User: The target is the small subunit of the NAD(P)H nitrite reductase from Marinomonas, and the binder is an antibody Fv.

Target sequence: MTTRWTVLCEQADLIEGAGIAAMLDGQQLALFYVPESEQKVFAISNWDPIGKANVLSRGLLANLKDQWSVASPLYKQHYELLSGQCLEEEGVQIPTWSVKLETGKVLVACE

Starting design: VH: EVQLQQSGAELVRPGALVKLSCKASGFTLSGVFIHWVKQRPEQGLEWIGWINPKTGKTIYDPRFRGKASITADTSSNTAYLQLSSLTSEDAAVYYCATNASESIPGFGYWGQGTTLTVSA VL: DIQMTQSPSSLFASLGGKVTITCKASQDRGHYLAWFQHKPGKGPRLLIHYASDLAPGIPSRFSGSGSGRDYSFSISNLEPEDIATYYCLQNTSRRTFGGGTKLEIK

Where does the antibody sit?

Expert: On a patch made mostly of loops and strands. Every structure and outcome here is computed rather than measured. H: and L: mark the antibody's heavy and light chains, each numbered sequentially, and target residues have no prefix.

The heavy chain and light CDR3 meet around E38, while the other light-chain loops cover W5 and the stretch from S98 to K100. L82 and D66 are also in contact.

User: H:H35 hydrogen-bonds to E38. Would H:H35N hurt the predicted grip?

Expert: Yes, it is expected to weaken binding greatly, and no reliable pose emerges. The smaller asparagine probably cannot fill the ring's place beside E38.

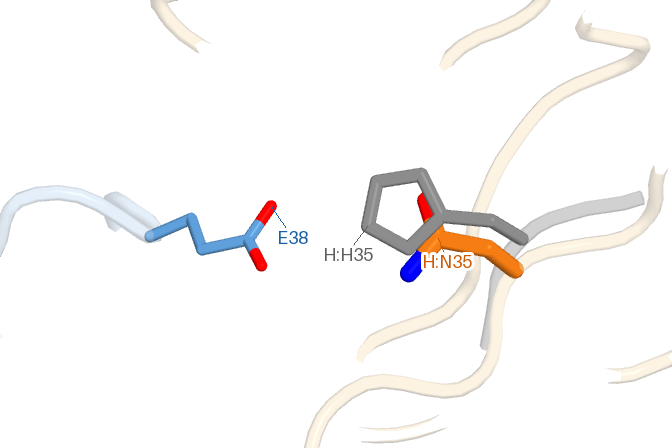
H:H35N is shown by E38, with the old side chain gray, the new one orange and the target blue. These views use one predicted model apiece and draw its polar contacts as dashes; some don't hold up in repeat predictions, and the text doesn't count them.

User: L:R95 forms a salt bridge with E38. Is L:R95M predicted to bind better or worse?

Expert: Far worse than the start, with no settled placement. Methionine is long but neutral, which suggests that E38 needs a positive partner here.

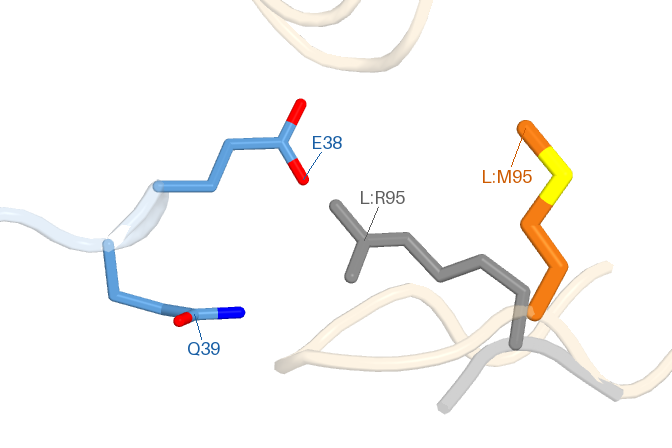
L:R95M is laid onto the earlier pose, next to E38 and Q39.

User: H:F107 has no consistent target contact. Before I order H:F107L, does it hurt?

Expert: Yes, predicted binding suffers badly, and the pose is uncertain. The contacts don't explain it; perhaps the ring supports heavy CDR3 from within the antibody.

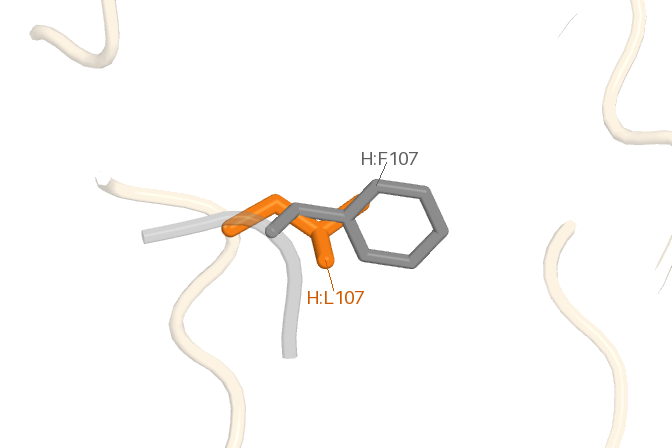
H:F107L is shown with no target residue near enough to draw.

User: H:E102 grazes Q11 and L101, H:G106 grazes E38, and L:Y50 rests against W5 and K100. Would H:E102H+H:G106H+L:Y50I loosen the grip?

Expert: Yes, the prediction is much weaker, with no trustworthy pose. Crowding near E38 or losing the aromatic ring by W5 could be responsible, but the swaps cannot be separated.

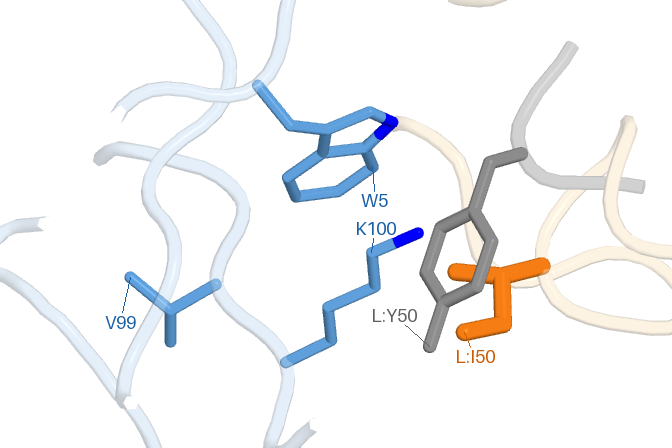
L:Y50I is shown with W5, V99 and K100.

User: H:S103 touches the target's E102, L:Y50 covers W5 and K100, and L:T92 meets L82. Is H:S103T+L:Y50F+L:T92V better or worse?

Expert: Worse than the start, as modelled. L:F50 keeps the tyrosine's partners and L:V92 adds Q39, but H:T103 has no stable contact and L:S93 loses its hydrogen bond to Q67. Those losses may outweigh the added packing.

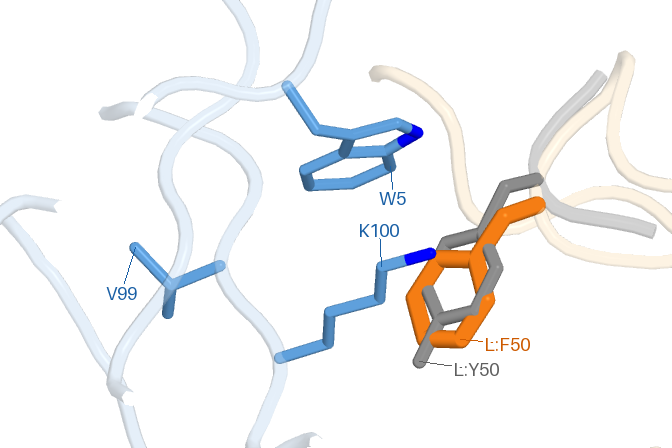
L:Y50F appears beside W5, V99 and K100.

User: H:G106 only brushes E38. Does H:G106A alone do any harm?

Expert: Yes, predicted binding falls sharply, and no dependable pose remains. There may be no room for even a methyl group, or the loop may need a backbone shape that glycine adopts most easily.

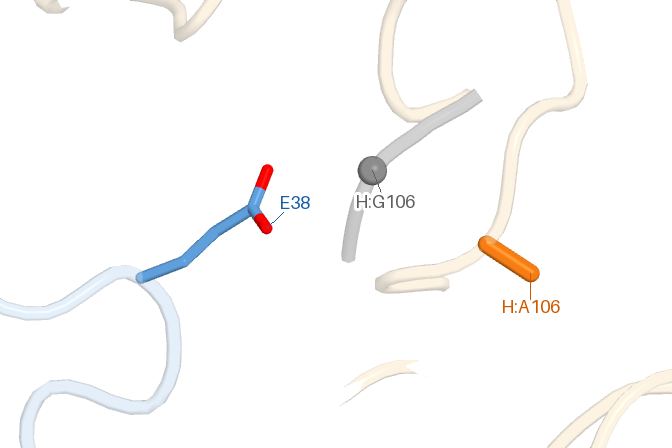
H:G106A appears beside E38.

User: H:E102 skims Q11 and L101, while L:D53 hydrogen-bonds to W5 and pairs with the charge of K100. Would H:E102D+L:D53Y hurt the grip?

Expert: Yes, it is expected to weaken severely, leaving the placement unclear. Removing the acid that faces K100 is a plausible cause, though this variant doesn't isolate it.

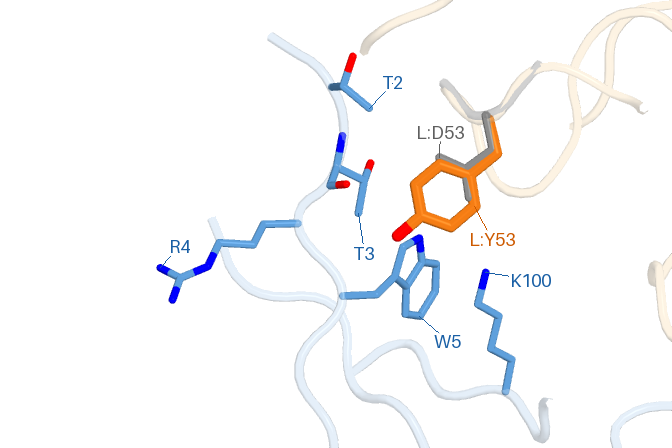
L:D53Y is overlaid on the earlier pose, near T3, W5 and K100.

User: L:G30 lightly touches S98. L:Y32 lies against L82 and S98 and hydrogen-bonds to the V99 backbone. Does L:G30R+L:Y32W come out better or worse?

Expert: Far worse in the prediction, without a credible pose. Both swaps add bulk where the fit may already be close, and tryptophan lacks tyrosine's hydroxyl.

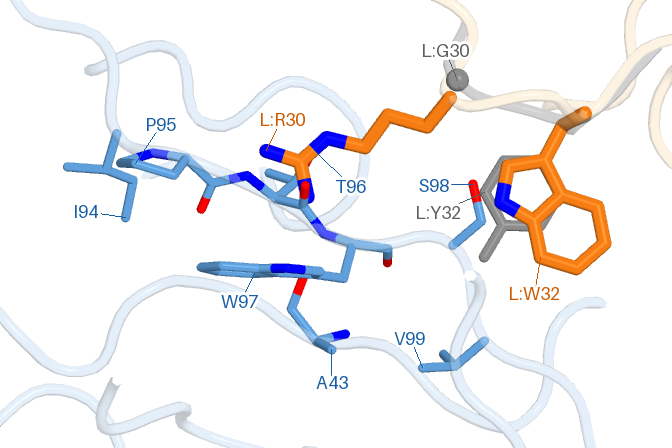
L:G30R+L:Y32W is laid onto the earlier pose, near T96, W97, S98 and V99.

User: Before I order L:Y32R alone, does replacing that ring by L82, S98 and V99 hurt?

Expert: Yes, computed binding suffers greatly, and the complex has no clear arrangement. Arginine can donate hydrogen bonds, but probably cannot reproduce a broad ring with a precisely placed hydroxyl.

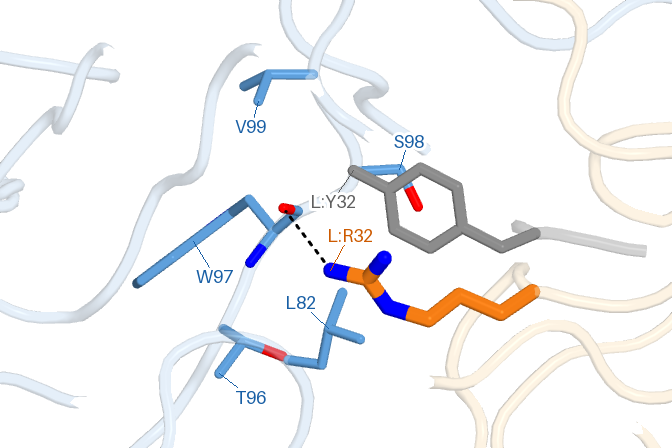
L:Y32R is shown among L82, W97, S98 and V99.

User: Would L:R95K, at the salt bridge to E38, hurt the grip?

Expert: No, it is predicted to improve it, and this becomes the best design so far. Lysine keeps the salt bridge, while L:Y32 gains packing and a hydrogen bond with Q39. Given the methionine result, the charge seems necessary, and lysine's slimmer tip may let neighbouring residues settle closer.

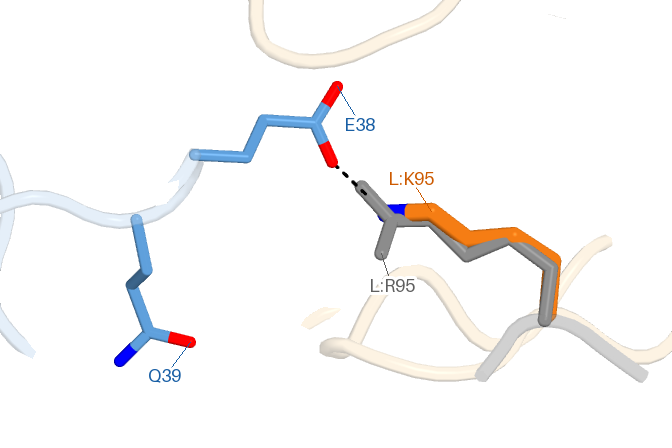
L:R95K is shown with E38 and Q39.

User: With L:K95 carried forward, L:Y32 touches Q39 as well as L82, S98 and V99. Is L:Y32R better or worse in this setting?

Expert: Predicted binding is far worse than for the best design so far, again with no reliable pose. The same result in both backgrounds suggests that the tyrosine itself matters.

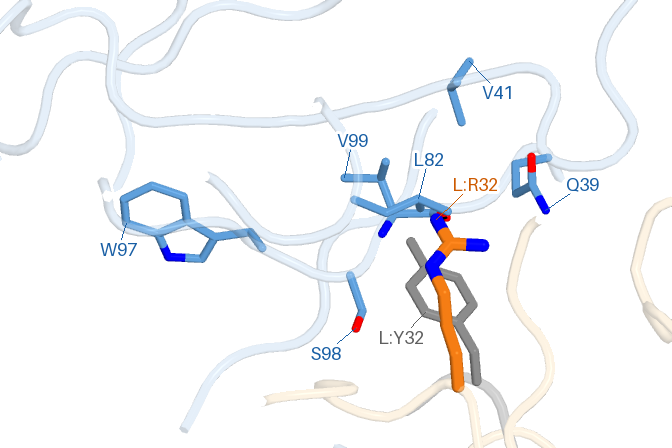
L:Y32R appears among Q39, L82, S98 and V99.

User: The H:G106 backbone now hydrogen-bonds to E38, and L:R94 has a salt bridge with D66. Does H:G106L+L:R94T do harm?

Expert: Yes, expected binding drops steeply, and the pose is unresolved. Leucine is suspect because even alanine fares badly there, but losing the charge opposite D66 may contribute.

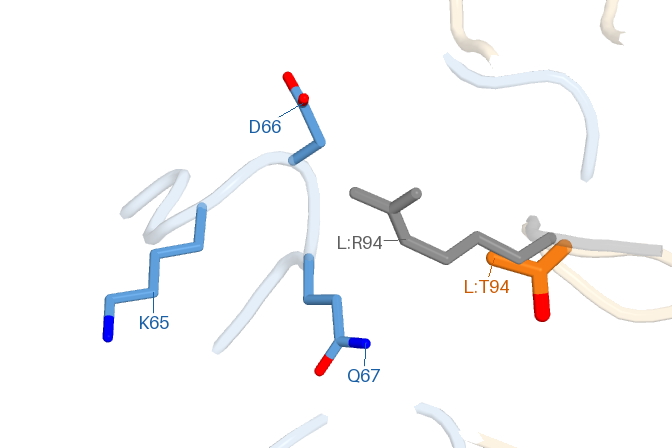
L:R94T is shown with K65, D66 and Q67.

User: H:E102 now leans on K40, and L:S52 hydrogen-bonds to T3. Would H:E102D+L:S52G weaken the grip?

Expert: No, the modelled grip improves, and both swaps join the best design so far. H:D102 only skims K40 and L101, and L:G52 has no lasting contact, but H:S103 gains a hydrogen bond to the L101 backbone. The shorter acid may let heavy CDR3 sit differently, although neither swap can be credited alone.

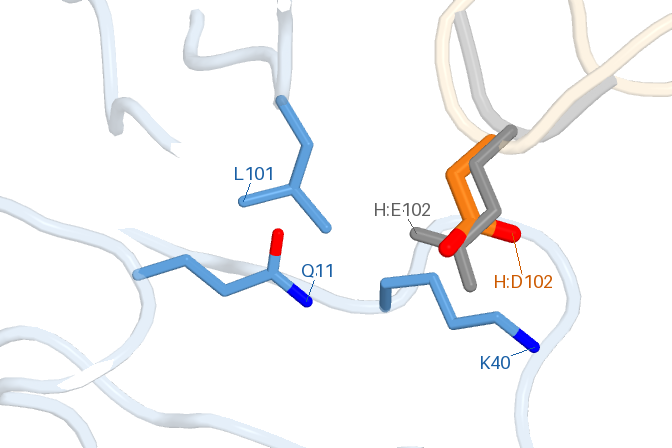
H:E102D is shown with Q11, K40 and L101.

User: H:P105 rests on E38. Would H:P105R bind better or worse than the best design so far?

Expert: Worse, by prediction. The arginine lies against Q39 without forming a salt bridge, and the hydrogen bonds from H:S103 to L101 and L:S93 to Q67 disappear. In this setting, it may give up proline's rigidity for little return.

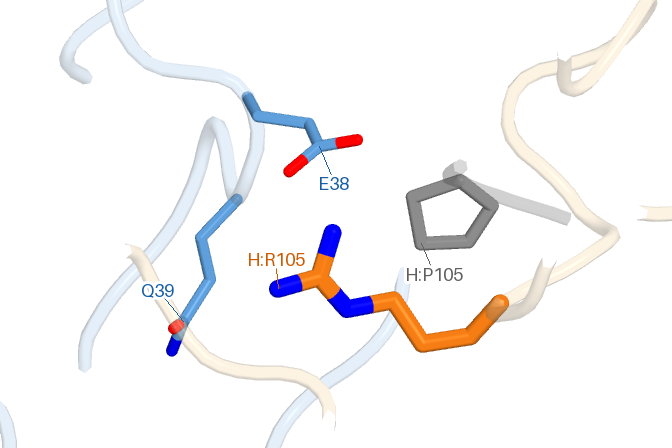
H:P105R appears beside E38 and Q39.

User: L:Y50 and L:D53 both engage W5 and K100, and L:N91 grazes E38. Before I order L:Y50R+L:D53E+L:N91G, does it hurt?

Expert: Yes, predicted binding suffers heavily, with no convincing placement. Arginine may repel K100 while giving up the ring's packing on W5, though the other swaps could also matter.

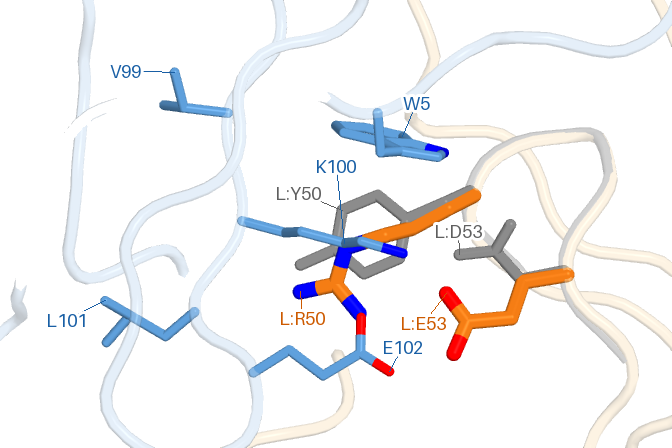
L:Y50R+L:D53E is overlaid on the earlier pose, near the target's W5, K100 and E102.

User: H:F33 sits against S37 and E38, H:D102 skims K40 and L101, and L:S93 hydrogen-bonds to Q67. Would H:F33Y+H:D102N+L:S93V hurt the grip?

Expert: Yes, it is predicted to be much weaker. H:Y33 adds hydrogen bonds to the E36 and E38 backbone, H:N52 also bonds to the E36 backbone, and H:N102 keeps its faint contacts. However, L:V93 can only pack against Q67, H:S103 loses its bond to L101, and L:H31 slips off W5. Gains on one side may come at the expense of fit elsewhere.

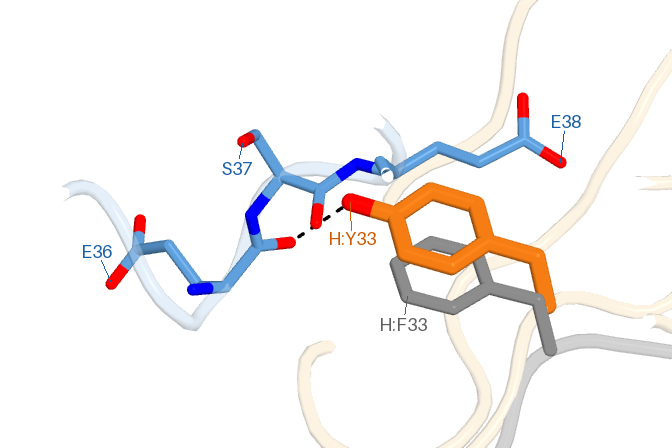
H:F33Y is shown with E36, S37 and E38.

User: H:P105 contacts E38, and L:T92 contacts L82. Is H:P105G+L:T92Y better or worse?

Expert: Far worse, as computed. L:Y92 stays against L82 and hydrogen-bonds to the L82 and S83 backbone, and its own backbone bonds to Q39. Yet H:G105 loses touch with the target, H:S103 loses its L101 bond, and L:H31 leaves W5. A floppier heavy loop or the bulky tyrosine could be at fault.

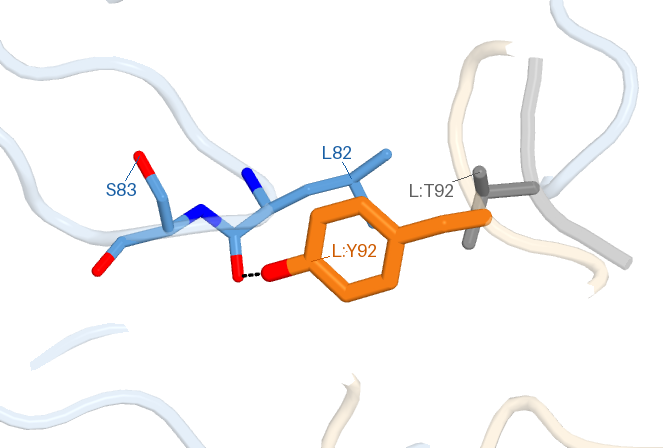
L:T92Y appears beside L82 and S83.

User: H:K57 has a salt bridge with D66, and H:P105 rests on E38. L:H31 hydrogen-bonds to T3, S98 and E111 and lies against T3, W5, S98 and A109. Does H:K57N+H:P105R+L:H31F hurt binding?

Expert: No, it is predicted to help, and all three swaps are kept. H:R105 now forms a salt bridge with E38, hydrogen-bonds to its backbone and touches Q39. L:F31 retains packing against T3, S98 and A109 and the backbone bond to S98, but gives up W5 and the side-chain hydrogen bonds.

H:N57 lets go of D66, while H:W50 settles against E38 and D66, and H:I59 against K65. The hydrogen bonds from H:H35 to E38 and L:S93 to Q67 are lost. Since H:P105R alone does worse, its companions may allow a fit in which the arginine reaches E38.

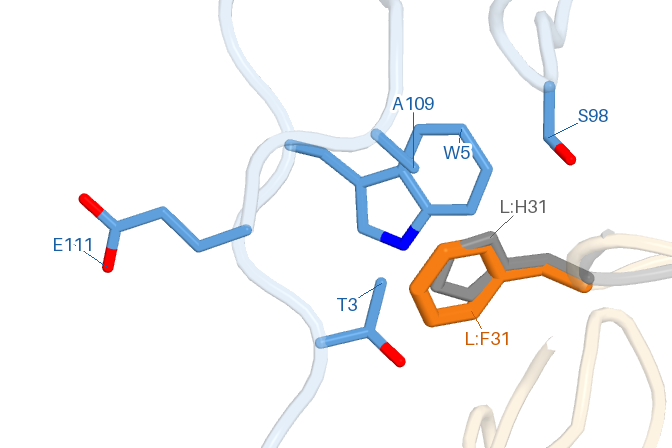
L:H31F is shown with T3, W5, S98, A109 and E111.

User: Which design is best overall?

Expert: The one carrying H:K57N+H:E102D+H:P105R+L:H31F+L:S52G+L:R95K. It is predicted to bind far better than the start, and its interface is modelled with confidence.

Final design: VH: EVQLQQSGAELVRPGALVKLSCKASGFTLSGVFIHWVKQRPEQGLEWIGWINPKTGNTIYDPRFRGKASITADTSSNTAYLQLSSLTSEDAAVYYCATNASDSIRGFGYWGQGTTLTVSA VL: DIQMTQSPSSLFASLGGKVTITCKASQDRGFYLAWFQHKPGKGPRLLIHYAGDLAPGIPSRFSGSGSGRDYSFSISNLEPEDIATYYCLQNTSRKTFGGGTKLEIK

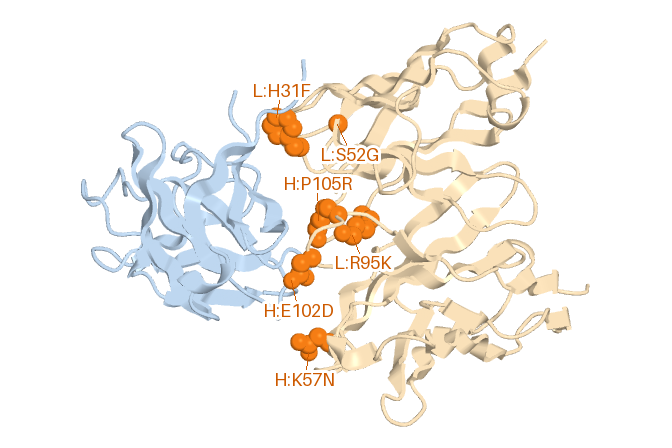
The whole final complex has the target in pale blue and the binder in pale orange, with side chains that differ from the start as orange spheres.

User: What does this target want from a binder?

Expert: The predictions favor positive charge and rings around E38. That means a cation at L:95, preferably lysine, with H:F33, H:H35 and H:W50 alongside. Arginine at H:105 is favored only in the combination where it pairs with E38. Glycine at H:106 and phenylalanine at H:107 are worth keeping, probably for loop shape.

They also favor tyrosine at L:32, linking Q39, L82, S98 and V99. On weaker evidence from combined swaps, they favor an aromatic L:Y50 and acidic L:D53 by W5 and K100, a compact L:T92 by L82, and L:R94 near K65 and D66. L:31 accommodates a histidine or phenylalanine ring.

Avoid neutralizing L:95, enlarging H:106, or trading away the rings at H:35 and L:32. Extra hydrogen bonds are a poor guide by themselves, since variants can gain them and still be predicted to bind much more weakly.